User: One lysine on a helix of my target lies among residues from all three loops of a nanobody. The target is a putative Se/S carrier protein-like domain-containing protein from Bacillota.

Target: MDKYCVMTFKSVSYSIKFEKRMKENGMDVKLIPVPRSISASCGMCGRFECSQRDEIERICGENKIQYEGIYEFMK

Starting nanobody: EVQLQASGGGFVQPGGSLRLSCAASGALSSDGALGWFRQAPGKEREFVSAILWDDGDTHYYADSVKGRFTISRDNSKNTVYLQMNSLRAEDTATYYCAWDDFDSDSGPFDYWGQGTQVTVSS

Folding the sequences together gives this model.
């Protein structure tokens, strides 16, 4: 059973920038409401396949996208 | 330098509608977003809606306003609109527009306009 990953952000600006920059870099992401099990500063978070995690984190660093955490969920 | 002017607030009954405008003076880059935020007395400022300032039609809404509010823009006037329908008492707040320059090092949503008051009361 595959996992998916959820990234939480420090502000709505970072969540918006995240989606734009990831699409520009060919990453398959979408913004979702923060799951009830997670406490986050921003109510929108990024969902993606965990296999993309290392590349997504690299792109975030290159684009100054500040995030709070990454959480694994079972599909 | 970007200056923002929000307008269109007013008094309306529950279930009513208002349309807010945010006019930007100065050059808006194609790599940014224009957003609406609101703040009620005694509460933290909260995100309402945003639209990317590119040739696309990408927009975002807070869950509390989805289905009731619609953001749109007029690039010929550097203006963004927020159509607010089915208004509730909980929507009462000062509404602000802000510009986020994605290439700026000074932080997100660095440019803010003066607010416009929206009051929803029976």
């Amino acid at each position: 059973m595959d996992k998916y990953c959820v990234m939480t952000f420090k502000s709505v600006s970072y969540s918006i920038k995240f989606e734009k920059r990831m699409k520009e870099n060919g990453m398959d992401v979408k913004l979702i409401p923060v799951p009830r099990s997670i406490s986050a500063s921003c109510g929108m978070c990024g969902r993606f396949e965990c296999s993309q995690r290392d590349e997504i984190e690299r792109i975030c660093g290159e684009n100054k996208i500040q995030y709070e955490g990454i959480y694994e969920f079972m599909k | 330098e970007v200056q923002l002017q929000a307008s269109g607030g007013g008094f309306v009954q529950p279930g009513g509608s208002l349309r807010l405008s945010c006019a930007a003076s100065g050059a808006l880059s194609s790599d940014g977003a224009l957003g609406w935020f609101r703040q009620a007395p005694g509460k933290e400022r909260e995100f309402v809606s945003a639209i990317l300032w590119d040739d696309g039609d990408t927009h975002y809404y807070a869950d509390s306003v989805k289905g009731r509010f619609t953001i749109s823009r007029d690039n010929s006037k550097n203006t963004v609109y927020l159509q607010m329908n089915s208004l509730r008492a909980e929507d009462t707040a000062t509404y602000y527009c802000a510009w986020d320059d994605f290439d700026s090092d000074s932080g997100p949503f660095d440019y803010w306009g003066q607010g416009t008051q929206v009051t929803v009361s029976s």

Advisor: That is Lys20, which meets the binder's Leu52 and Asp54 in CDR2 and Phe102 in CDR3, while Asp31 in CDR1 pairs with the adjacent target Arg21. Numbering is sequential along each chain. All structures and binding outcomes here are predictions, with no experiments behind them. Each mutant is compared with the template, the best design so far.

User: How do the binder substitutions G56P and F109W affect the favourability of binding?

Advisor: Predicted favourability goes up, so this becomes the template. In CDR3, Phe109 packs against target Ser13; the larger Trp109 also reaches Val12, and binder Phe102 gains target Ile16. Position 56 in CDR2 has no steady contact either way. Extra packing may help, but the substitutions share the credit.

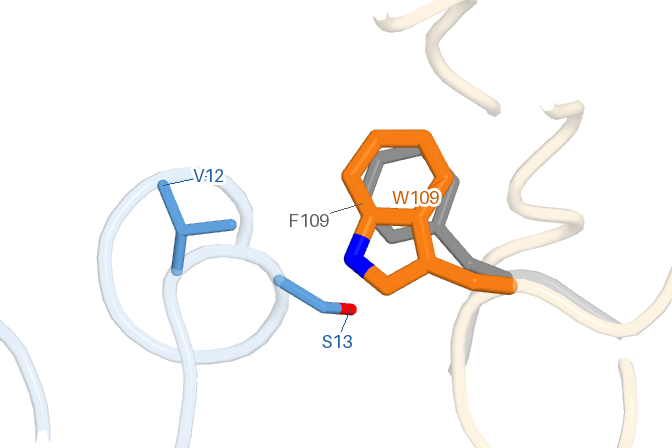
F109W beside target Val12 and Ser13, with the old side chain gray, the new one orange and target residues blue. Dashes in these pictures mark polar contacts in a single prediction; a bond that most other predictions lack is treated as absent in the text.

User: Do D100N and F102Y make it bind better?

Advisor: No, predicted binding is far worse. In CDR3, Asn100 keeps the aspartate's hydrogen bond to target Ser13. Tyr102 bonds to Ser13's backbone but loses the Lys20 packing and backbone hydrogen bond to Lys17. The hydroxyl may displace the ring, though the lost charge could also matter.

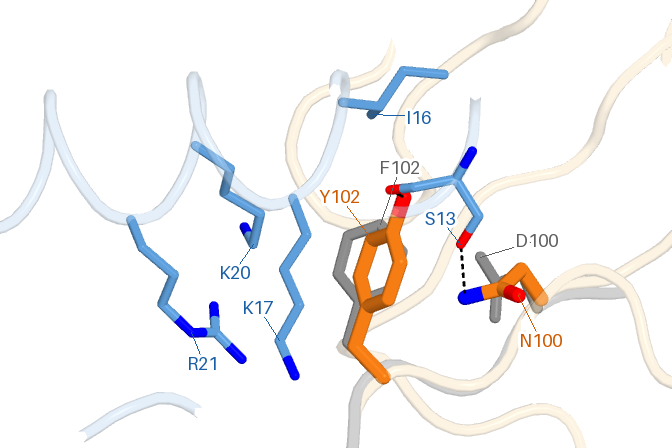
F102Y and D100N with target Ser13, Ile16, Lys17, Lys20 and Arg21.

User: Would L52Y help or hurt?

Advisor: It is predicted to hurt badly. Leu52 rests against target Lys20, whereas the tyrosine mutant cannot be placed reliably on the target. The ring may be too bulky here.

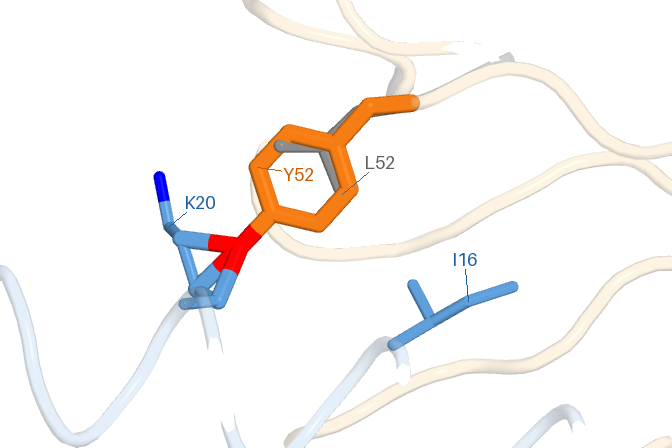
L52Y with target Ile16 and Lys20.

User: Summarise the binding consequence of F102S with D105E.

Advisor: Greatly reduced binding is predicted, in a different pose. Ser102 gives up the packing on target Ile16, Lys17 and Lys20, only brushing Lys10, Ser11, Ser13 and Tyr14. In the same loop, Glu105 loses the aspartate's salt bridge to target Lys64. Removing a hydrophobic anchor plausibly lets the binder shift.

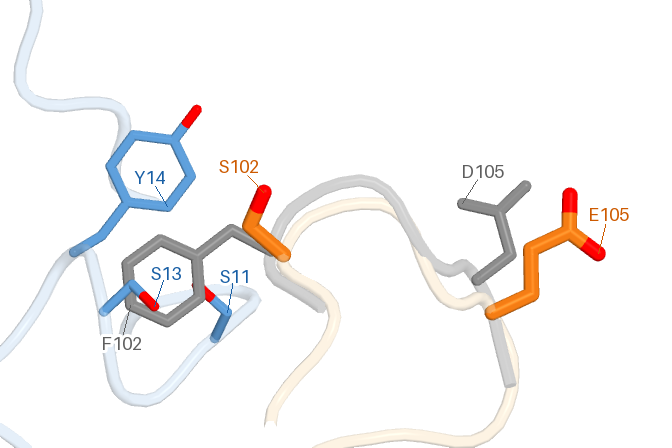
F102S and D105E with target Ser11, Ser13 and Tyr14, the old binder overlaid on the new pose.

User: What happens to binding with D54N and F102E?

Advisor: It drops sharply in the prediction, again with an altered pose. Neutral Asn54 loses the salt bridge to target Lys20. Glu102 pairs with Lys17 and lies against Ser13 and Tyr14, which apparently cannot make up for that loss and the ring's former packing.

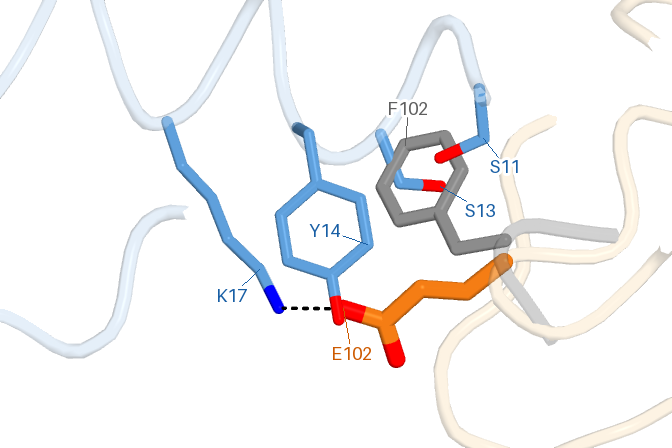
F102E with target Ser11, Ser13, Tyr14 and Lys17, the old binder superimposed on the new pose.

User: Is binding any better with D100G and W109F?

Advisor: No, it is predicted to be worse. Phe109 still covers target Val12 and Ser13, but glycine has no side chain to bond with Ser13. That missing hydrogen bond is the likelier cause.

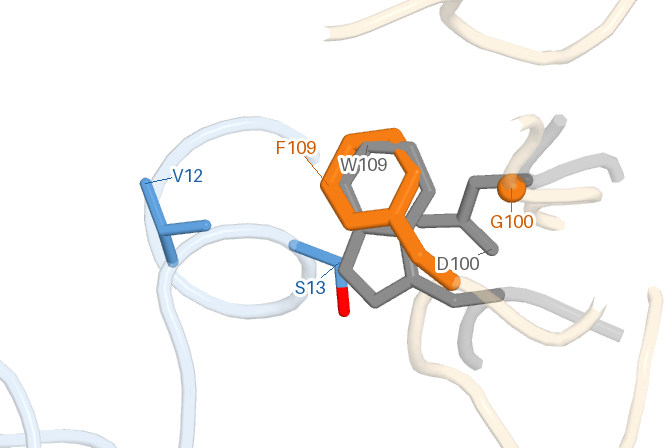
W109F and D100G with target Val12 and Ser13.

User: Would D54W and P108N help or hurt?

Advisor: Hurt, according to the prediction. Trp54 forfeits the bridge to target Lys20. In CDR3, Pro108 sits against target Ser13 and Tyr14, while Asn108 only grazes Ser13, and Trp109 leaves Val12 and Ser13. Binder Tyr60, Asp63 and Asp105 gain contacts with target Glu19, Pro33 and Lys17 respectively, seemingly too little compensation.

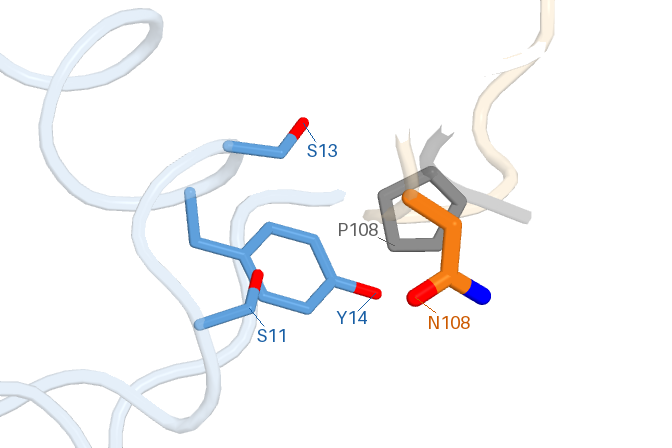
P108N with target Ser11, Ser13 and Tyr14.

User: Sum up the effect of S30D with D54R.

Advisor: Reduced predicted binding. Position 30 in CDR1 has no stable contact before or after. Arg54 loses the salt bridge and brings positive charge near target Lys20, probably a poor match.

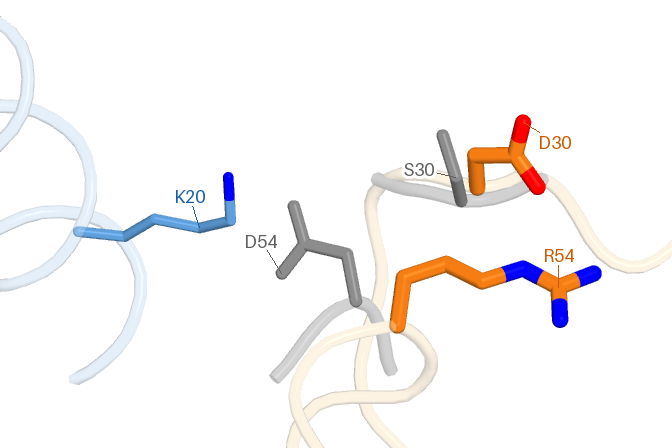
D54R and S30D with target Lys20.

User: How do S30D and L52P affect binding?

Advisor: Computed binding goes down. Asp30 gains a backbone hydrogen bond with target Lys20, but Pro52 loses leucine's packing on that residue. Proline is shorter and constrains the backbone, which may disturb CDR2.

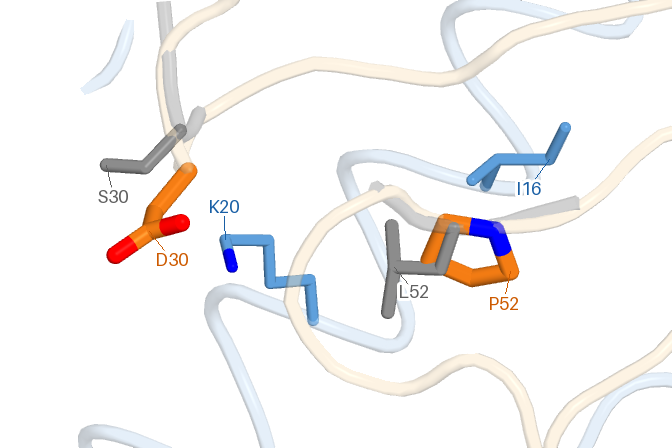
L52P and S30D with target Ile16 and Lys20.

User: Does P108E improve binding?

Advisor: Yes, predicted binding goes up, making this the template. Glu108 only skims target Ser13, giving up proline's packing, and Trp109 leaves Val12 and Ser13. However, binder Asp105 gains a bridge to target Lys17 and packing on Lys64, while binder Gly107 makes a backbone hydrogen bond with Ser11. The loop may settle better, or its extra negative charge may suit this lysine-rich surface.

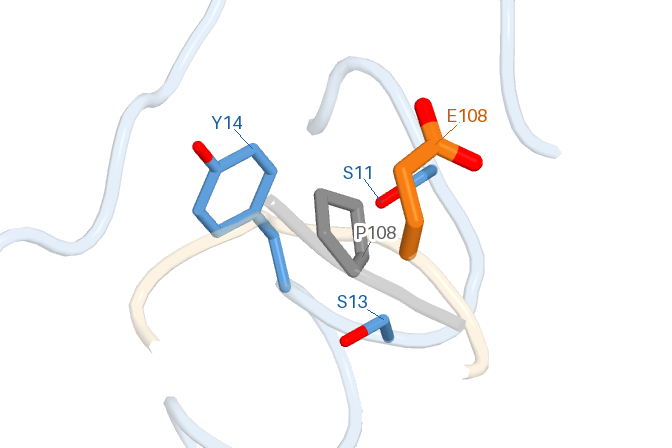
P108E with target Ser11, Ser13 and Tyr14.

User: Would F102L and D103S help or hurt?

Advisor: They are predicted to help, and both join the template. Leu102 preserves the ring's contacts and adds a backbone hydrogen bond with target Arg21. Asp103 is by now only loosely touching Arg21, and Ser103 is similarly peripheral. Binder Ser104 and Asp105 gain backbone hydrogen bonds with target Lys17 and Tyr14 respectively, although Asp105's bridge to Lys17 goes. Smaller side chains may let CDR3 sit closer, but neither substitution is isolated.

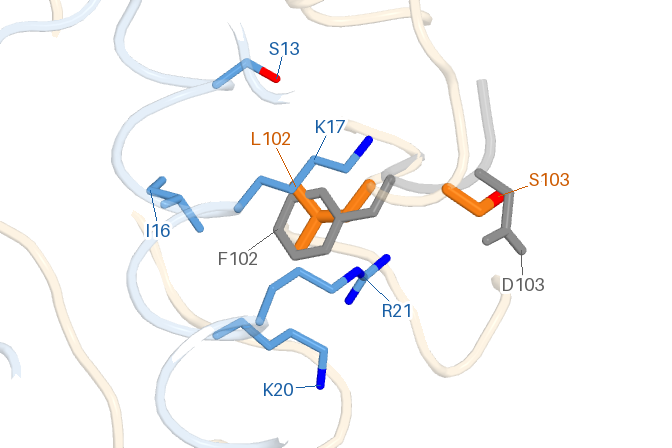
F102L and D103S with target Ser13, Ile16, Lys17, Lys20 and Arg21.

User: What is the consequence of S30D alone?

Advisor: Essentially unaltered predicted binding, so the template stays. Ser30 has no steady partner, and Asp30 hardly reaches target Lys20. This suggests the earlier losses with S30D come from the accompanying substitutions.

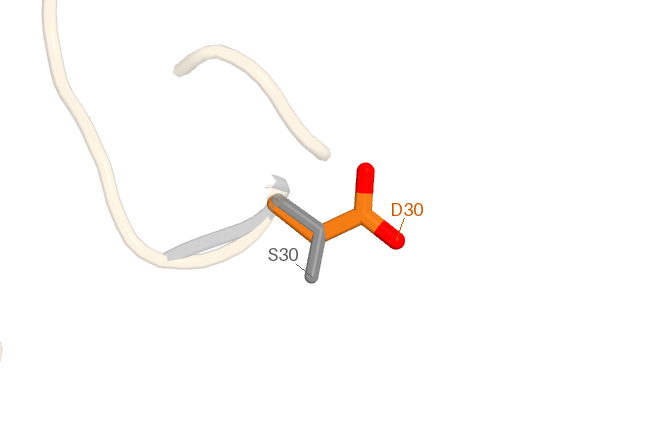
S30D, with no target residue near enough to be drawn.

User: How is binding affected by W109F alone?

Advisor: It is about the same in the prediction, and tryptophan stays. Trp109 now lies against target Ile16; Phe109 takes Ser13 instead, and binder Asp105 loses its bond with Tyr14. Either ring seems adequate in this template.

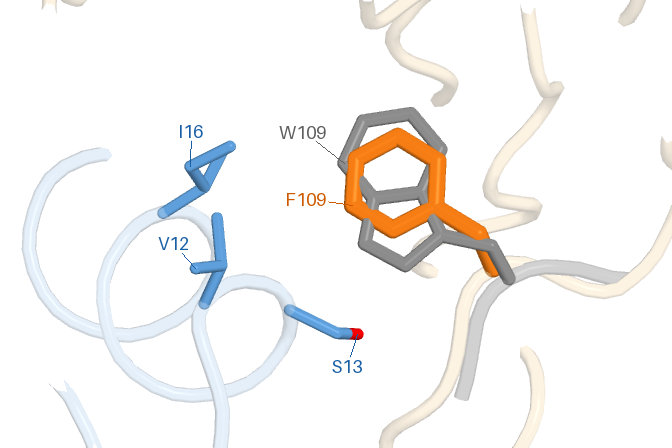
W109F with target Val12, Ser13 and Ile16.

User: Does G107F make it bind better?

Advisor: No, modelled binding is worse. Phe107 packs against target Lys10, Tyr14 and Gln66, but glycine's backbone bond with Ser11 disappears, as do binder Asp105's bond with Tyr14 and bridge to Lys64. The added bulk probably pushes the loop out of place.

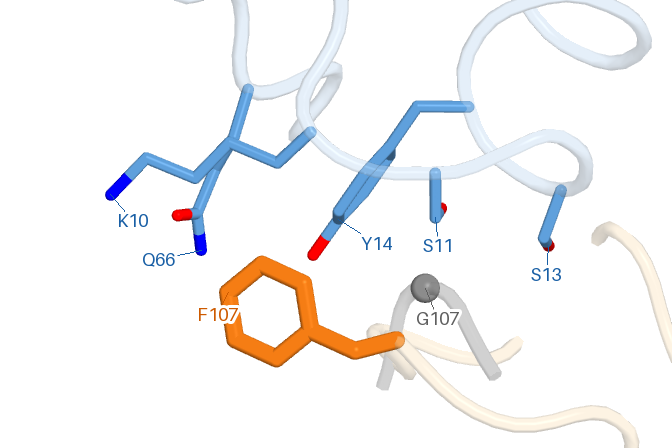
G107F with target Lys10, Ser11, Ser13, Tyr14 and Gln66.

User: Would D31L and S104A help or hurt?

Advisor: They are expected to hurt severely. Asp31 bridges target Lys20 and Arg21, despite the like charge of nearby Glu24, whereas Leu31 just brushes Lys20. Binder Leu102 also loses its packing on Lys17 and Lys20. Ala104 retains the backbone bond with Lys17, so the missing acid is the stronger suspect.

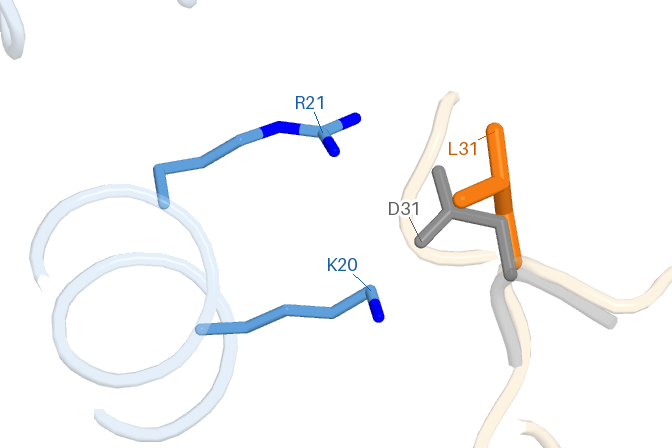
D31L with target Lys20 and Arg21.

User: Summarise the effect of L52S with D105E.

Advisor: Reduced binding is predicted, so the template stands. Glu105 keeps the aspartate's contacts with target Tyr14 and Lys64, but small, polar Ser52 scarcely reaches Lys20. Losing leucine's cover over the lysine's hydrocarbon stem is the likelier explanation.

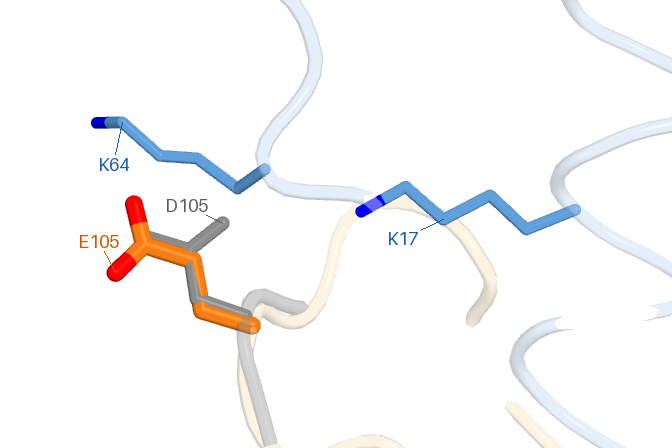
D105E with target Lys17 and Lys64.

User: Which design is best overall?

Advisor: The one carrying G56P, F102L, D103S, P108E and F109W. It is predicted to bind far better than the start, with a confidently modelled interface.

Final nanobody: EVQLQASGGGFVQPGGSLRLSCAASGALSSDGALGWFRQAPGKEREFVSAILWDDPDTHYYADSVKGRFTISRDNSKNTVYLQMNSLRAEDTATYYCAWDDLSSDSGEWDYWGQGTQVTVSS

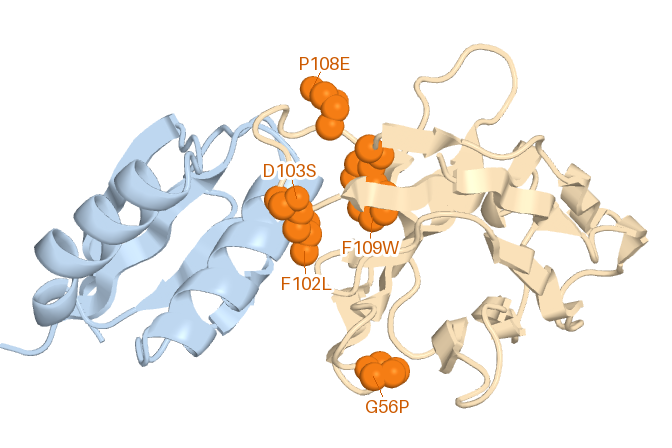
The whole final complex, target pale blue and binder pale orange, with side chains that differ from the start as orange spheres.

User: What does this target want from a binder?

Advisor: The predictions favour acidic and hydrophobic side chains together around its basic helix. Binder Asp31 pairs with target Lys20 and Arg21, and Asp54 with Lys20. Leucine at binder position 52 covers Lys20, and another at 102 lies across Ile16, Lys17 and Lys20.

Along CDR3, they favour Asp100 bonding to target Ser13, an acid at 105 facing Lys64, glycine at 107 beside Ser11, glutamate over proline at 108, and either aromatic residue tried at 109. The binder's framework adds contacts untested by substitution: Phe47 on target Val12 and Met44, Tyr60 on Ile16, Glu19, Leu31 and Met44, and Asp63 on Pro33.

The predictions disfavour tyrosine at 52 and phenylalanine at 107. Paired substitutions also argue against removing the acids at 31, 54 or 100, shrinking Leu52, or putting a polar side chain at 102.